# Substitutions in a minibinder against a 4-carboxymuconolactone decarboxylase domain protein

The target is a bacterial 4-carboxymuconolactone decarboxylase domain protein. Its site combines helices and loops, which a 64-residue minibinder meets mainly through its second helix. All structures and binding outcomes here are computed, not measured.

Target sequence: MSRIGDFPDDDVAGWIQRSPDIGTAMANYTHAVYTKGRLPMRVRELARMVIALDNECVVCQNTRDGEGAAAGVDEELYVHAAEWRTWPGYSPAERVAAEFAHRFATEHTALRDDENFWARAGEHFDPELLTDLALSCAMWLGMGRMLRTLDIGQSCKITL

Starting binder: GLSREEKLAYFRNMLAYNQAGRAETKAQIAAVPDGSDEAAMLQFKKFMHWNYRDLAQKKIKKLQ

Computed backbone of the complex, before any changes:
């Protein structure tokens, strides 16, 4: 049961609609991240999954993009996200985005001061793409942590 | 404790109502102005239905 009450199983958006104005703003933000962002889909999905793992958000970890297969995103990308440092199937750019996502979520002030990281990030991402990445990570961190904290979508409801 | 068959029934029902919900939400999106606040919330609802449908499909496959 969620910390903000019970919802019918088929009311998948009832939790965000409890705050209609803020919820609508979050819905617009979510839509922009997935439809207006300029990140390659593999970069976006790896960064998203790394934050989903750091948030311990079960529904976030199970999220997929319906266009993923066409964009070269398959289950191999997701199952190795915890090993983003070392798995050889990620490109250098993908690994930088994963590092940003993880450190944004877990050690943001150390990341801020890491000149080596920013030099490496600049080799792969211009300021506009870094802004897309940062704004997307902000959405995933907040949304996923909120879902985990309020226990929304974190367990199978199995009615006996 | 739920049995394998009870889990399958749960996820098959989950698949069915999320397939229906996604189709309904898609139709509702077509009836509202692009870029409206109502469209944004319906897109979010469709996204949630898609994710739960996908989860149900994966769970059914693993239980079969």

Each mutant is compared with the working design, the best binder up to that point. Substitutions are always in the binder.

1. F44W enlarges a second-helix ring that sits among target W15, I16, A27, T30 and M143. Our model suggests that it severely hinders recognition of the target. The mutant has no reliable placement, probably because this largely nonpolar pocket cannot accommodate an indole.

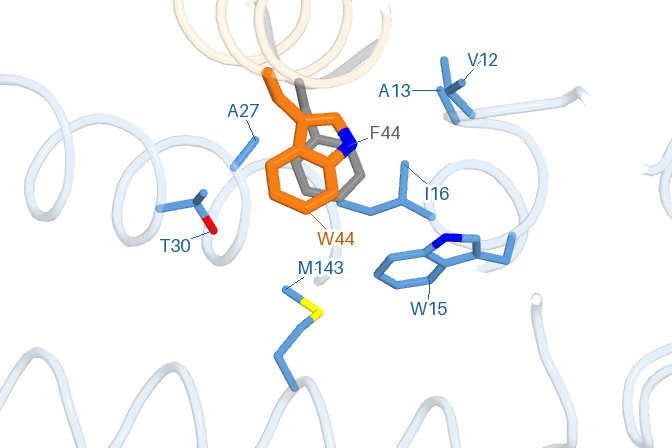
F44W beside target W15, I16 and M143, with the old side chain gray, the new one orange and target residues blue. These views use one predicted model apiece and draw its polar contacts as dashes; the description keeps to bonds found in a majority of the models.

2. L2F+Y10W changes a loop leucine against target L160 and a first-helix tyrosine against target I158. Predicted affinity falls relative to the working design. The bound arrangement is uncertain; added bulk may crowd the target's C-terminal end, but neither substitution is tested alone.

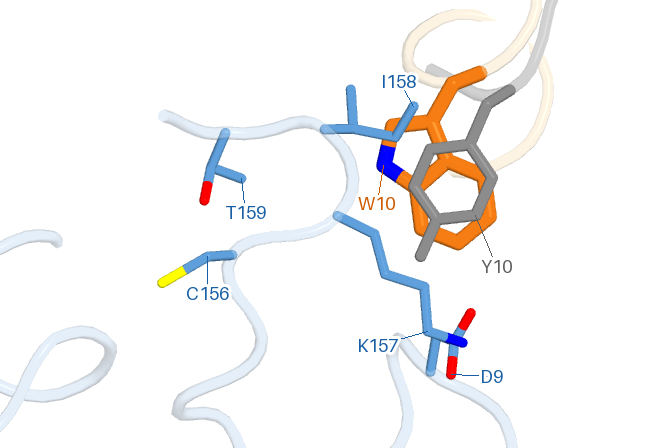
Y10W near target K157, I158 and T159.

3. Consider D37P+W50K, in the second helix, where the aspartate meets target T24 and the tryptophan covers target loop residues R64, D65 and G66. Modelled affinity is raised, and both substitutions are kept. Binder P37 only grazes target T24, while binder K50 and D54 hydrogen-bond to the backbone of target R64. The loop may prefer polar partners, although the proline could also contribute.

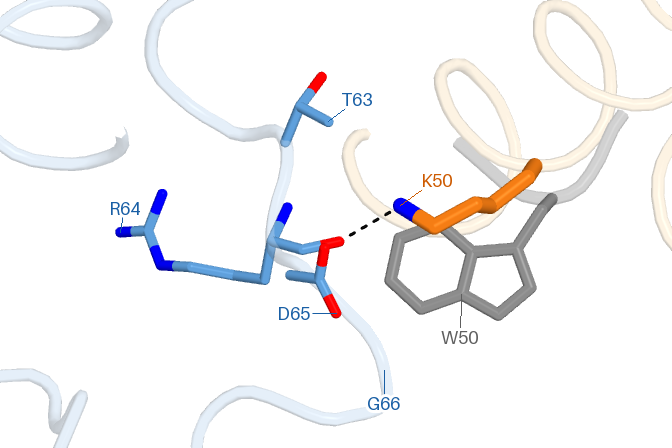
W50K beside target R64, D65 and G66.

4. Y10F+F47V removes a hydroxyl from the ring on target I158 and replaces the second-helix ring on target T30 and Y34. If you make these substitutions, predicted binding goes down sharply. No dependable complex emerges. Valine may be too short for its patch, though the lost hydroxyl could matter too.

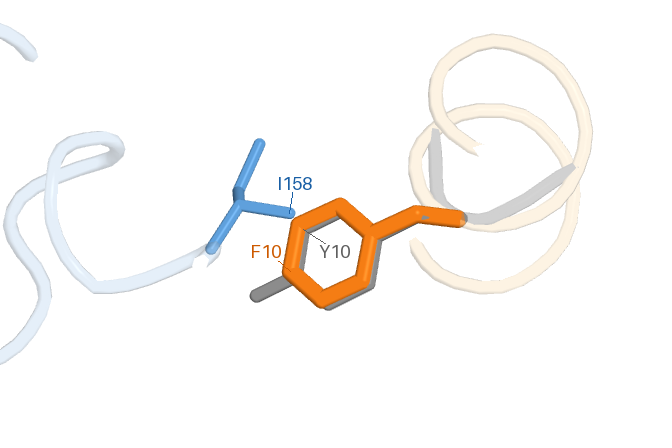
Y10F near target I158, overlaid on the earlier design's pose.

5. M41Y replaces a second-helix methionine lying across target I16, Q17, G23 and T24. Our model suggests that it greatly hinders recognition. The binder shifts, and the tyrosine hydrogen-bonds to target D11 and touches A13, I16 and Q17. A rigid ring apparently cannot follow methionine toward target G23 and T24.

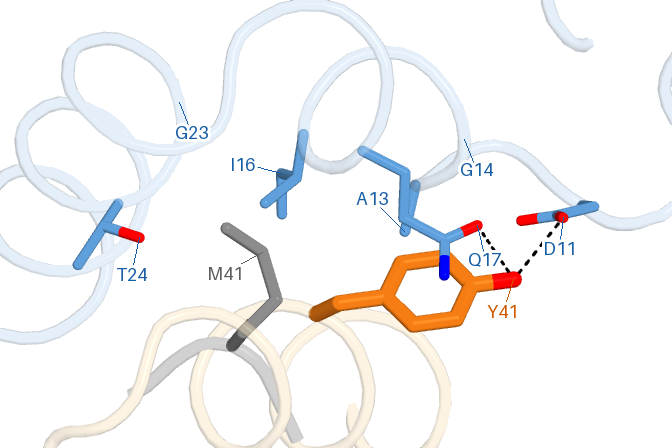
M41Y among target D11, I16, Q17 and T24.

6. M41I+M48W changes that same methionine and another, two turns along, that rests on target V12 and W15. For this mutant, computed affinity falls steeply. Binder I41 retains only target I16, while binder W48 meets target V12 and V59. Shorter reach at the first position, excess bulk at the second, or both may be responsible.

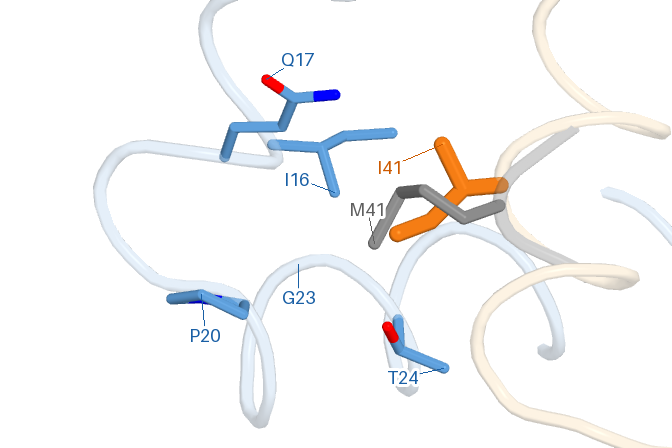
M41I near target I16, Q17, G23 and T24.

7. Consider K45W, which puts a large ring where a second-helix lysine touches target A13. Expected affinity is greatly lowered. The binder cannot be placed with confidence, and the contacts do not reveal whether size or lost charge is the cause.

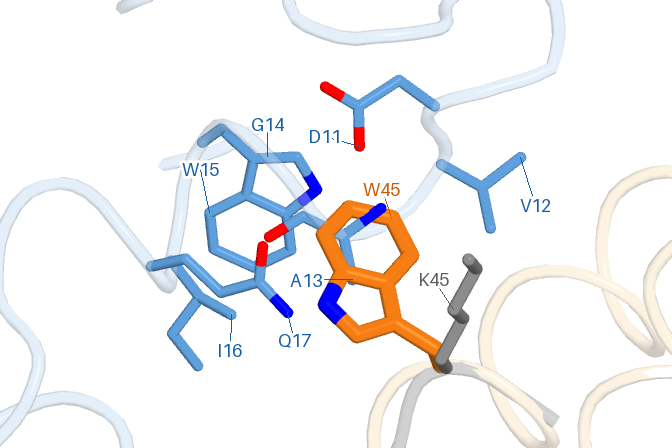
K45W near target V12, A13 and G14, overlaid on the earlier design's pose.

8. A40L enlarges a second-helix alanine that just brushes target T24, A27 and N28. With this substitution, predicted binding drops a long way. No convincing bound structure results, which suggests too little room for leucine against this target helix.

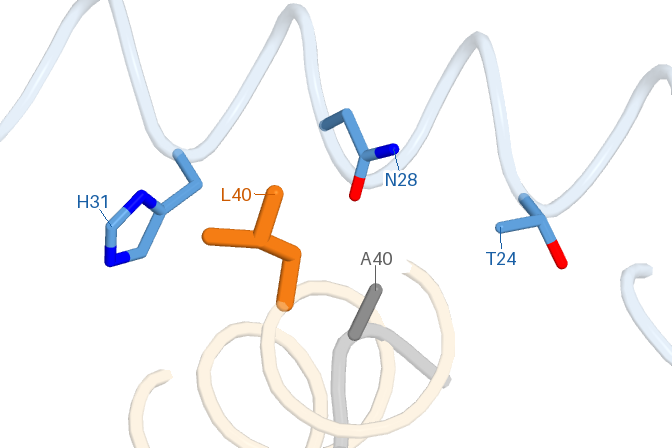
A40L facing target T24, N28 and H31.

9. F47Q exchanges the ring on target T30 and Y34 for a polar amide. Our model suggests that it strongly impairs recognition. The binding geometry is unresolved, as in the mutant containing F47V, so this patch probably needs a broad nonpolar face.

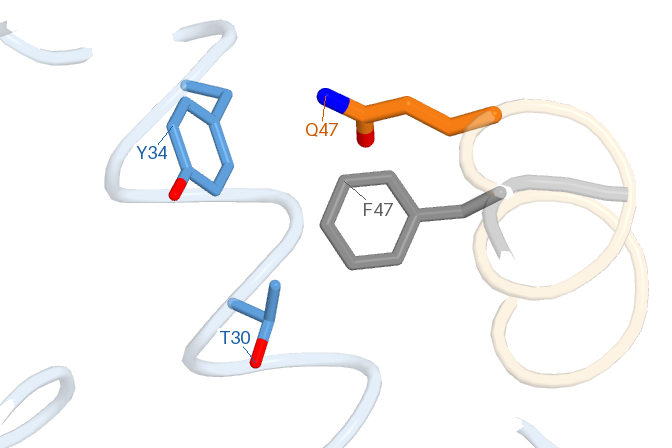
F47Q beside target T30 and Y34.

10. Q43R replaces a second-helix glutamine with no consistent target contact in the working design. Predicted affinity rises, and the substitution is carried forward. The arginine lies against target H31, and binder Y10 gains contact with target K157. Greater length plausibly helps the side chain reach the histidine ring.

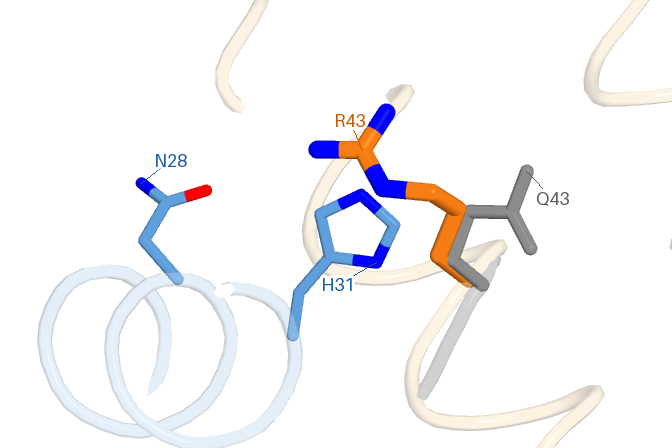
Q43R near target N28 and H31.

11. Consider M48F, at the methionine on target V12 and W15. Modelled affinity is much lower. The ring keeps both partners and adds target A13, while binder Y17 loses target D9 and binder K58 loses target N62. A stiff aromatic here may disturb the wider fit, which would also agree with the mutant containing M48W.

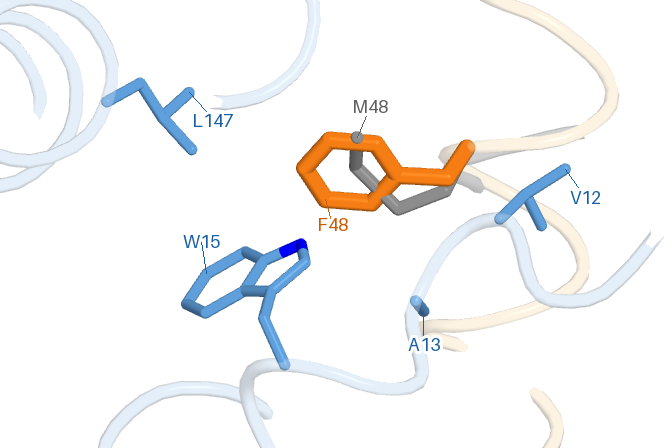
M48F among target V12, A13 and W15.

12. F44L puts a smaller, branched side chain into the pocket of target W15, I16, A27, T30 and M143. If you make it, computed binding goes down steeply. The model finds no trustworthy docking. Since tryptophan also fares badly, the pocket seems matched to phenylalanine's size and shape.

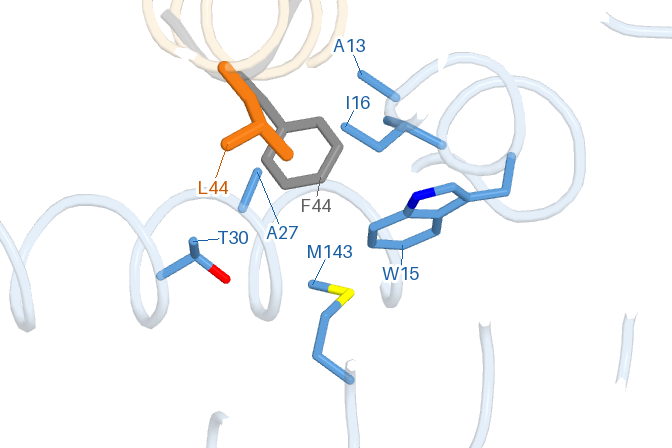
F44L among target W15, I16, A27, T30 and M143.

13. N51Y+L55K changes a second-helix asparagine hydrogen-bonded to target T63 and a leucine against target N62. Our model suggests that the pair severely hinders recognition. New contacts cannot be assigned reliably. A lost hydrogen bond, crowding by tyrosine or a partly buried charge could each contribute.

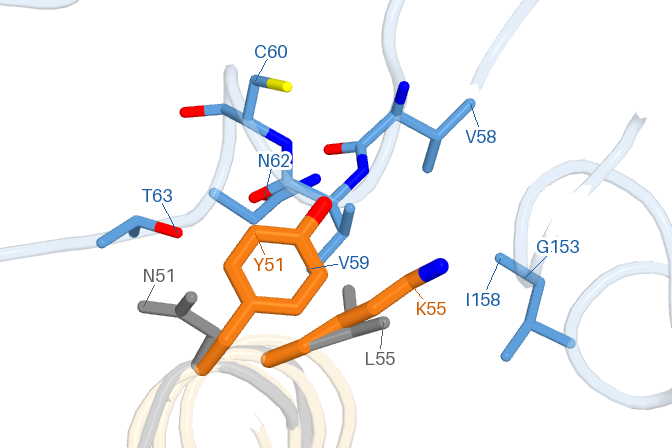
N51Y+L55K near target V59, N62 and T63, overlaid on the earlier design's pose.

14. K45S shortens the side chain that touches target A13. Expected affinity falls far below that of the working design, and no clear binding mode remains. With both serine and tryptophan disfavored, lysine's charge or flexible length may matter, though its modest contact does not explain so large an effect.

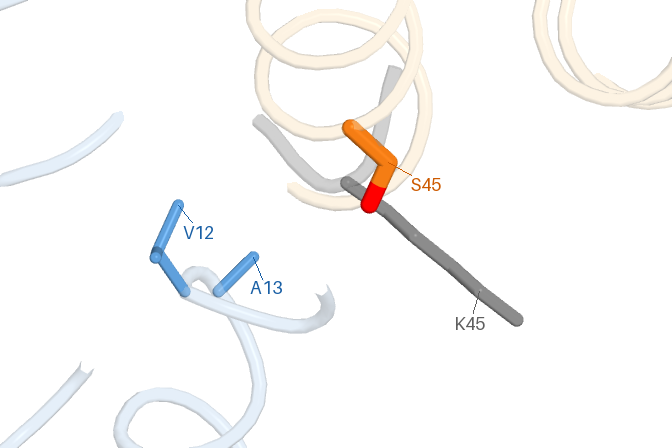
K45S beside target V12 and A13.

15. Consider K58Q, late in the second helix, where lysine touches target N62 and forms a salt bridge with target E75, but sits near positively charged target R64. Predicted affinity is raised, and the substitution is retained. Glutamine rests against target R64 and E75, while binder K50 trades its backbone hydrogen bond for a salt bridge with target D65. Relief of repulsion may outweigh the ion pair lost at binder position 58.

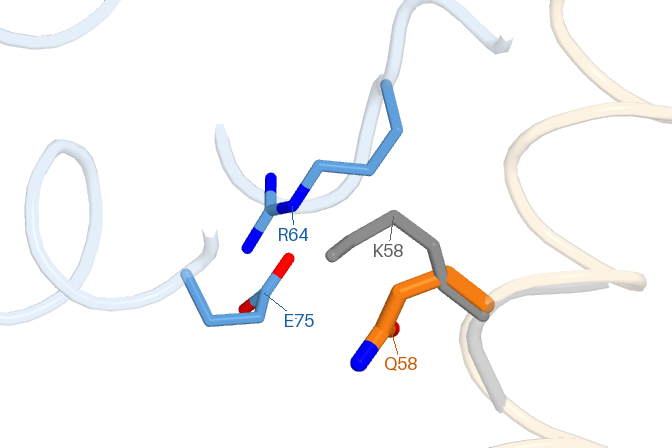
K58Q near target R64 and E75, with the old binder overlaid on the new pose.

16. Y17F+D54G alters a first-helix tyrosine on target D9 and D10, and a second-helix aspartate that hydrogen-bonds to the backbone of target G66 near like-charged D65. With both made, modelled binding goes down. Binder F17 keeps only target D10, binder G54 scarcely reaches the loop, and binder K50 loses its salt bridge. These losses or glycine's weak helix preference could explain the result; the substitutions are not separated.

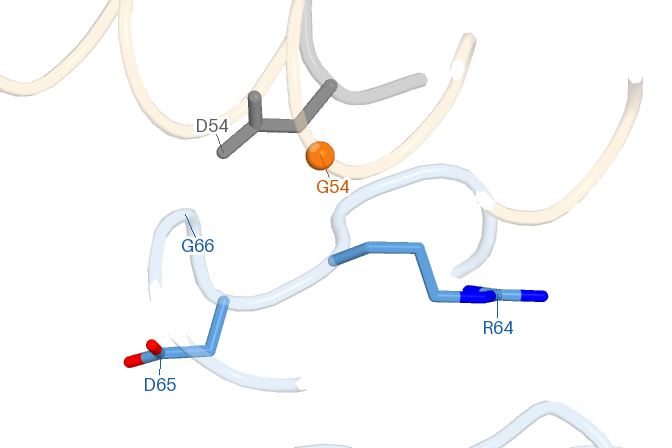
D54G beside target R64, D65 and G66.

17. H49N replaces a second-helix histidine resting on target V12. Our model suggests that it greatly weakens recognition. Asparagine makes only glancing contact there, while binder Q58 gains a hydrogen bond to target E75. Lost ring packing may contribute, but the contacts change little for such a drop.

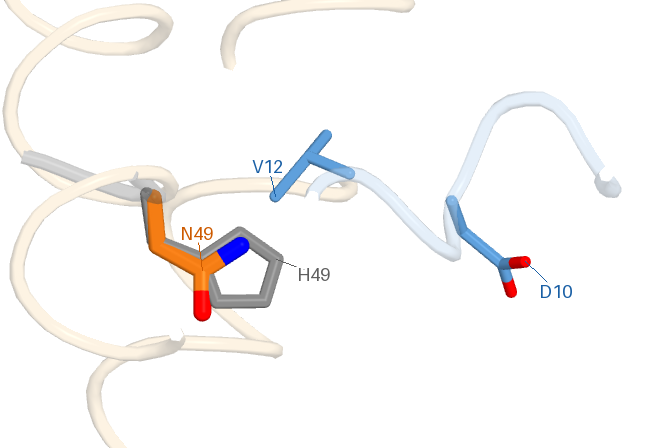
H49N near target D10 and V12.

18. M41R brings a charge to the position spanning target I16, Q17, G23 and T24. For this mutant, predicted affinity falls sharply. Arginine forms a salt bridge with target D11 and touches A13, I16 and Q17. Like tyrosine and isoleucine, it gives up target G23 and T24, a loss the new ion pair apparently cannot offset.

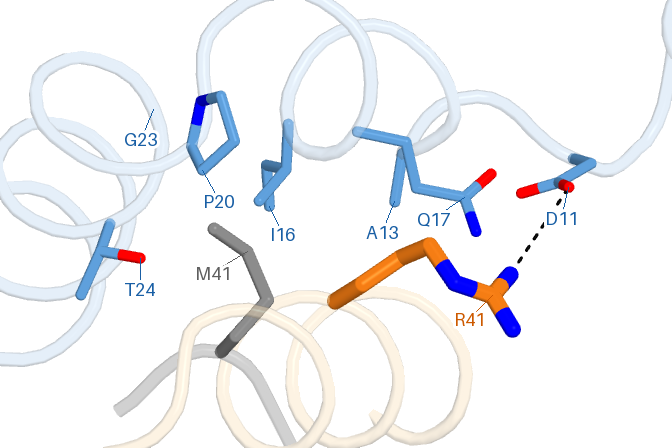
M41R among target D11, I16, Q17 and T24.

The best design overall is mutant 15, which carries D37P+Q43R+W50K+K58Q and is predicted to bind far better than the starting binder.

Final binder: GLSREEKLAYFRNMLAYNQAGRAETKAQIAAVPDGSPEAAMLRFKKFMHKNYRDLAQQKIKKLQ

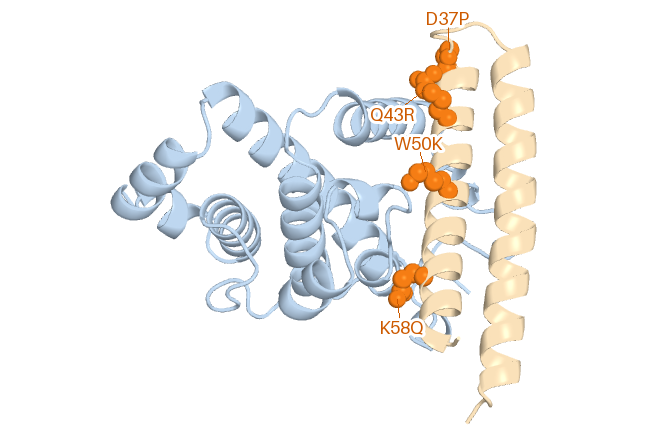
The final complex, with the target pale blue, the binder pale orange and the side chains of D37P+Q43R+W50K+K58Q as orange spheres.

The predictions favor a closely fitted core on the binder's second helix: phenylalanine at 44 in the pocket around target W15, phenylalanine at 47 against target T30 and Y34, and flexible methionines at 41 and 48, against target I16 and V12 respectively. Beside these, they favor a small residue at binder position 40, lysine at 45 and histidine at 49. Binder N51 and L55 are worth keeping, though they are tested only together.

Around the core, the predictions favor polar side chains: arginine at binder position 43, although its contact with target H31 does not persist in the final model; neutral glutamine at 58, near target R64; and lysine at 50, near target D65, tested only alongside proline at 37. They argue against enlarging the core residues, removing their rings, or trading the packing of binder M41 for a polar bond to target D11.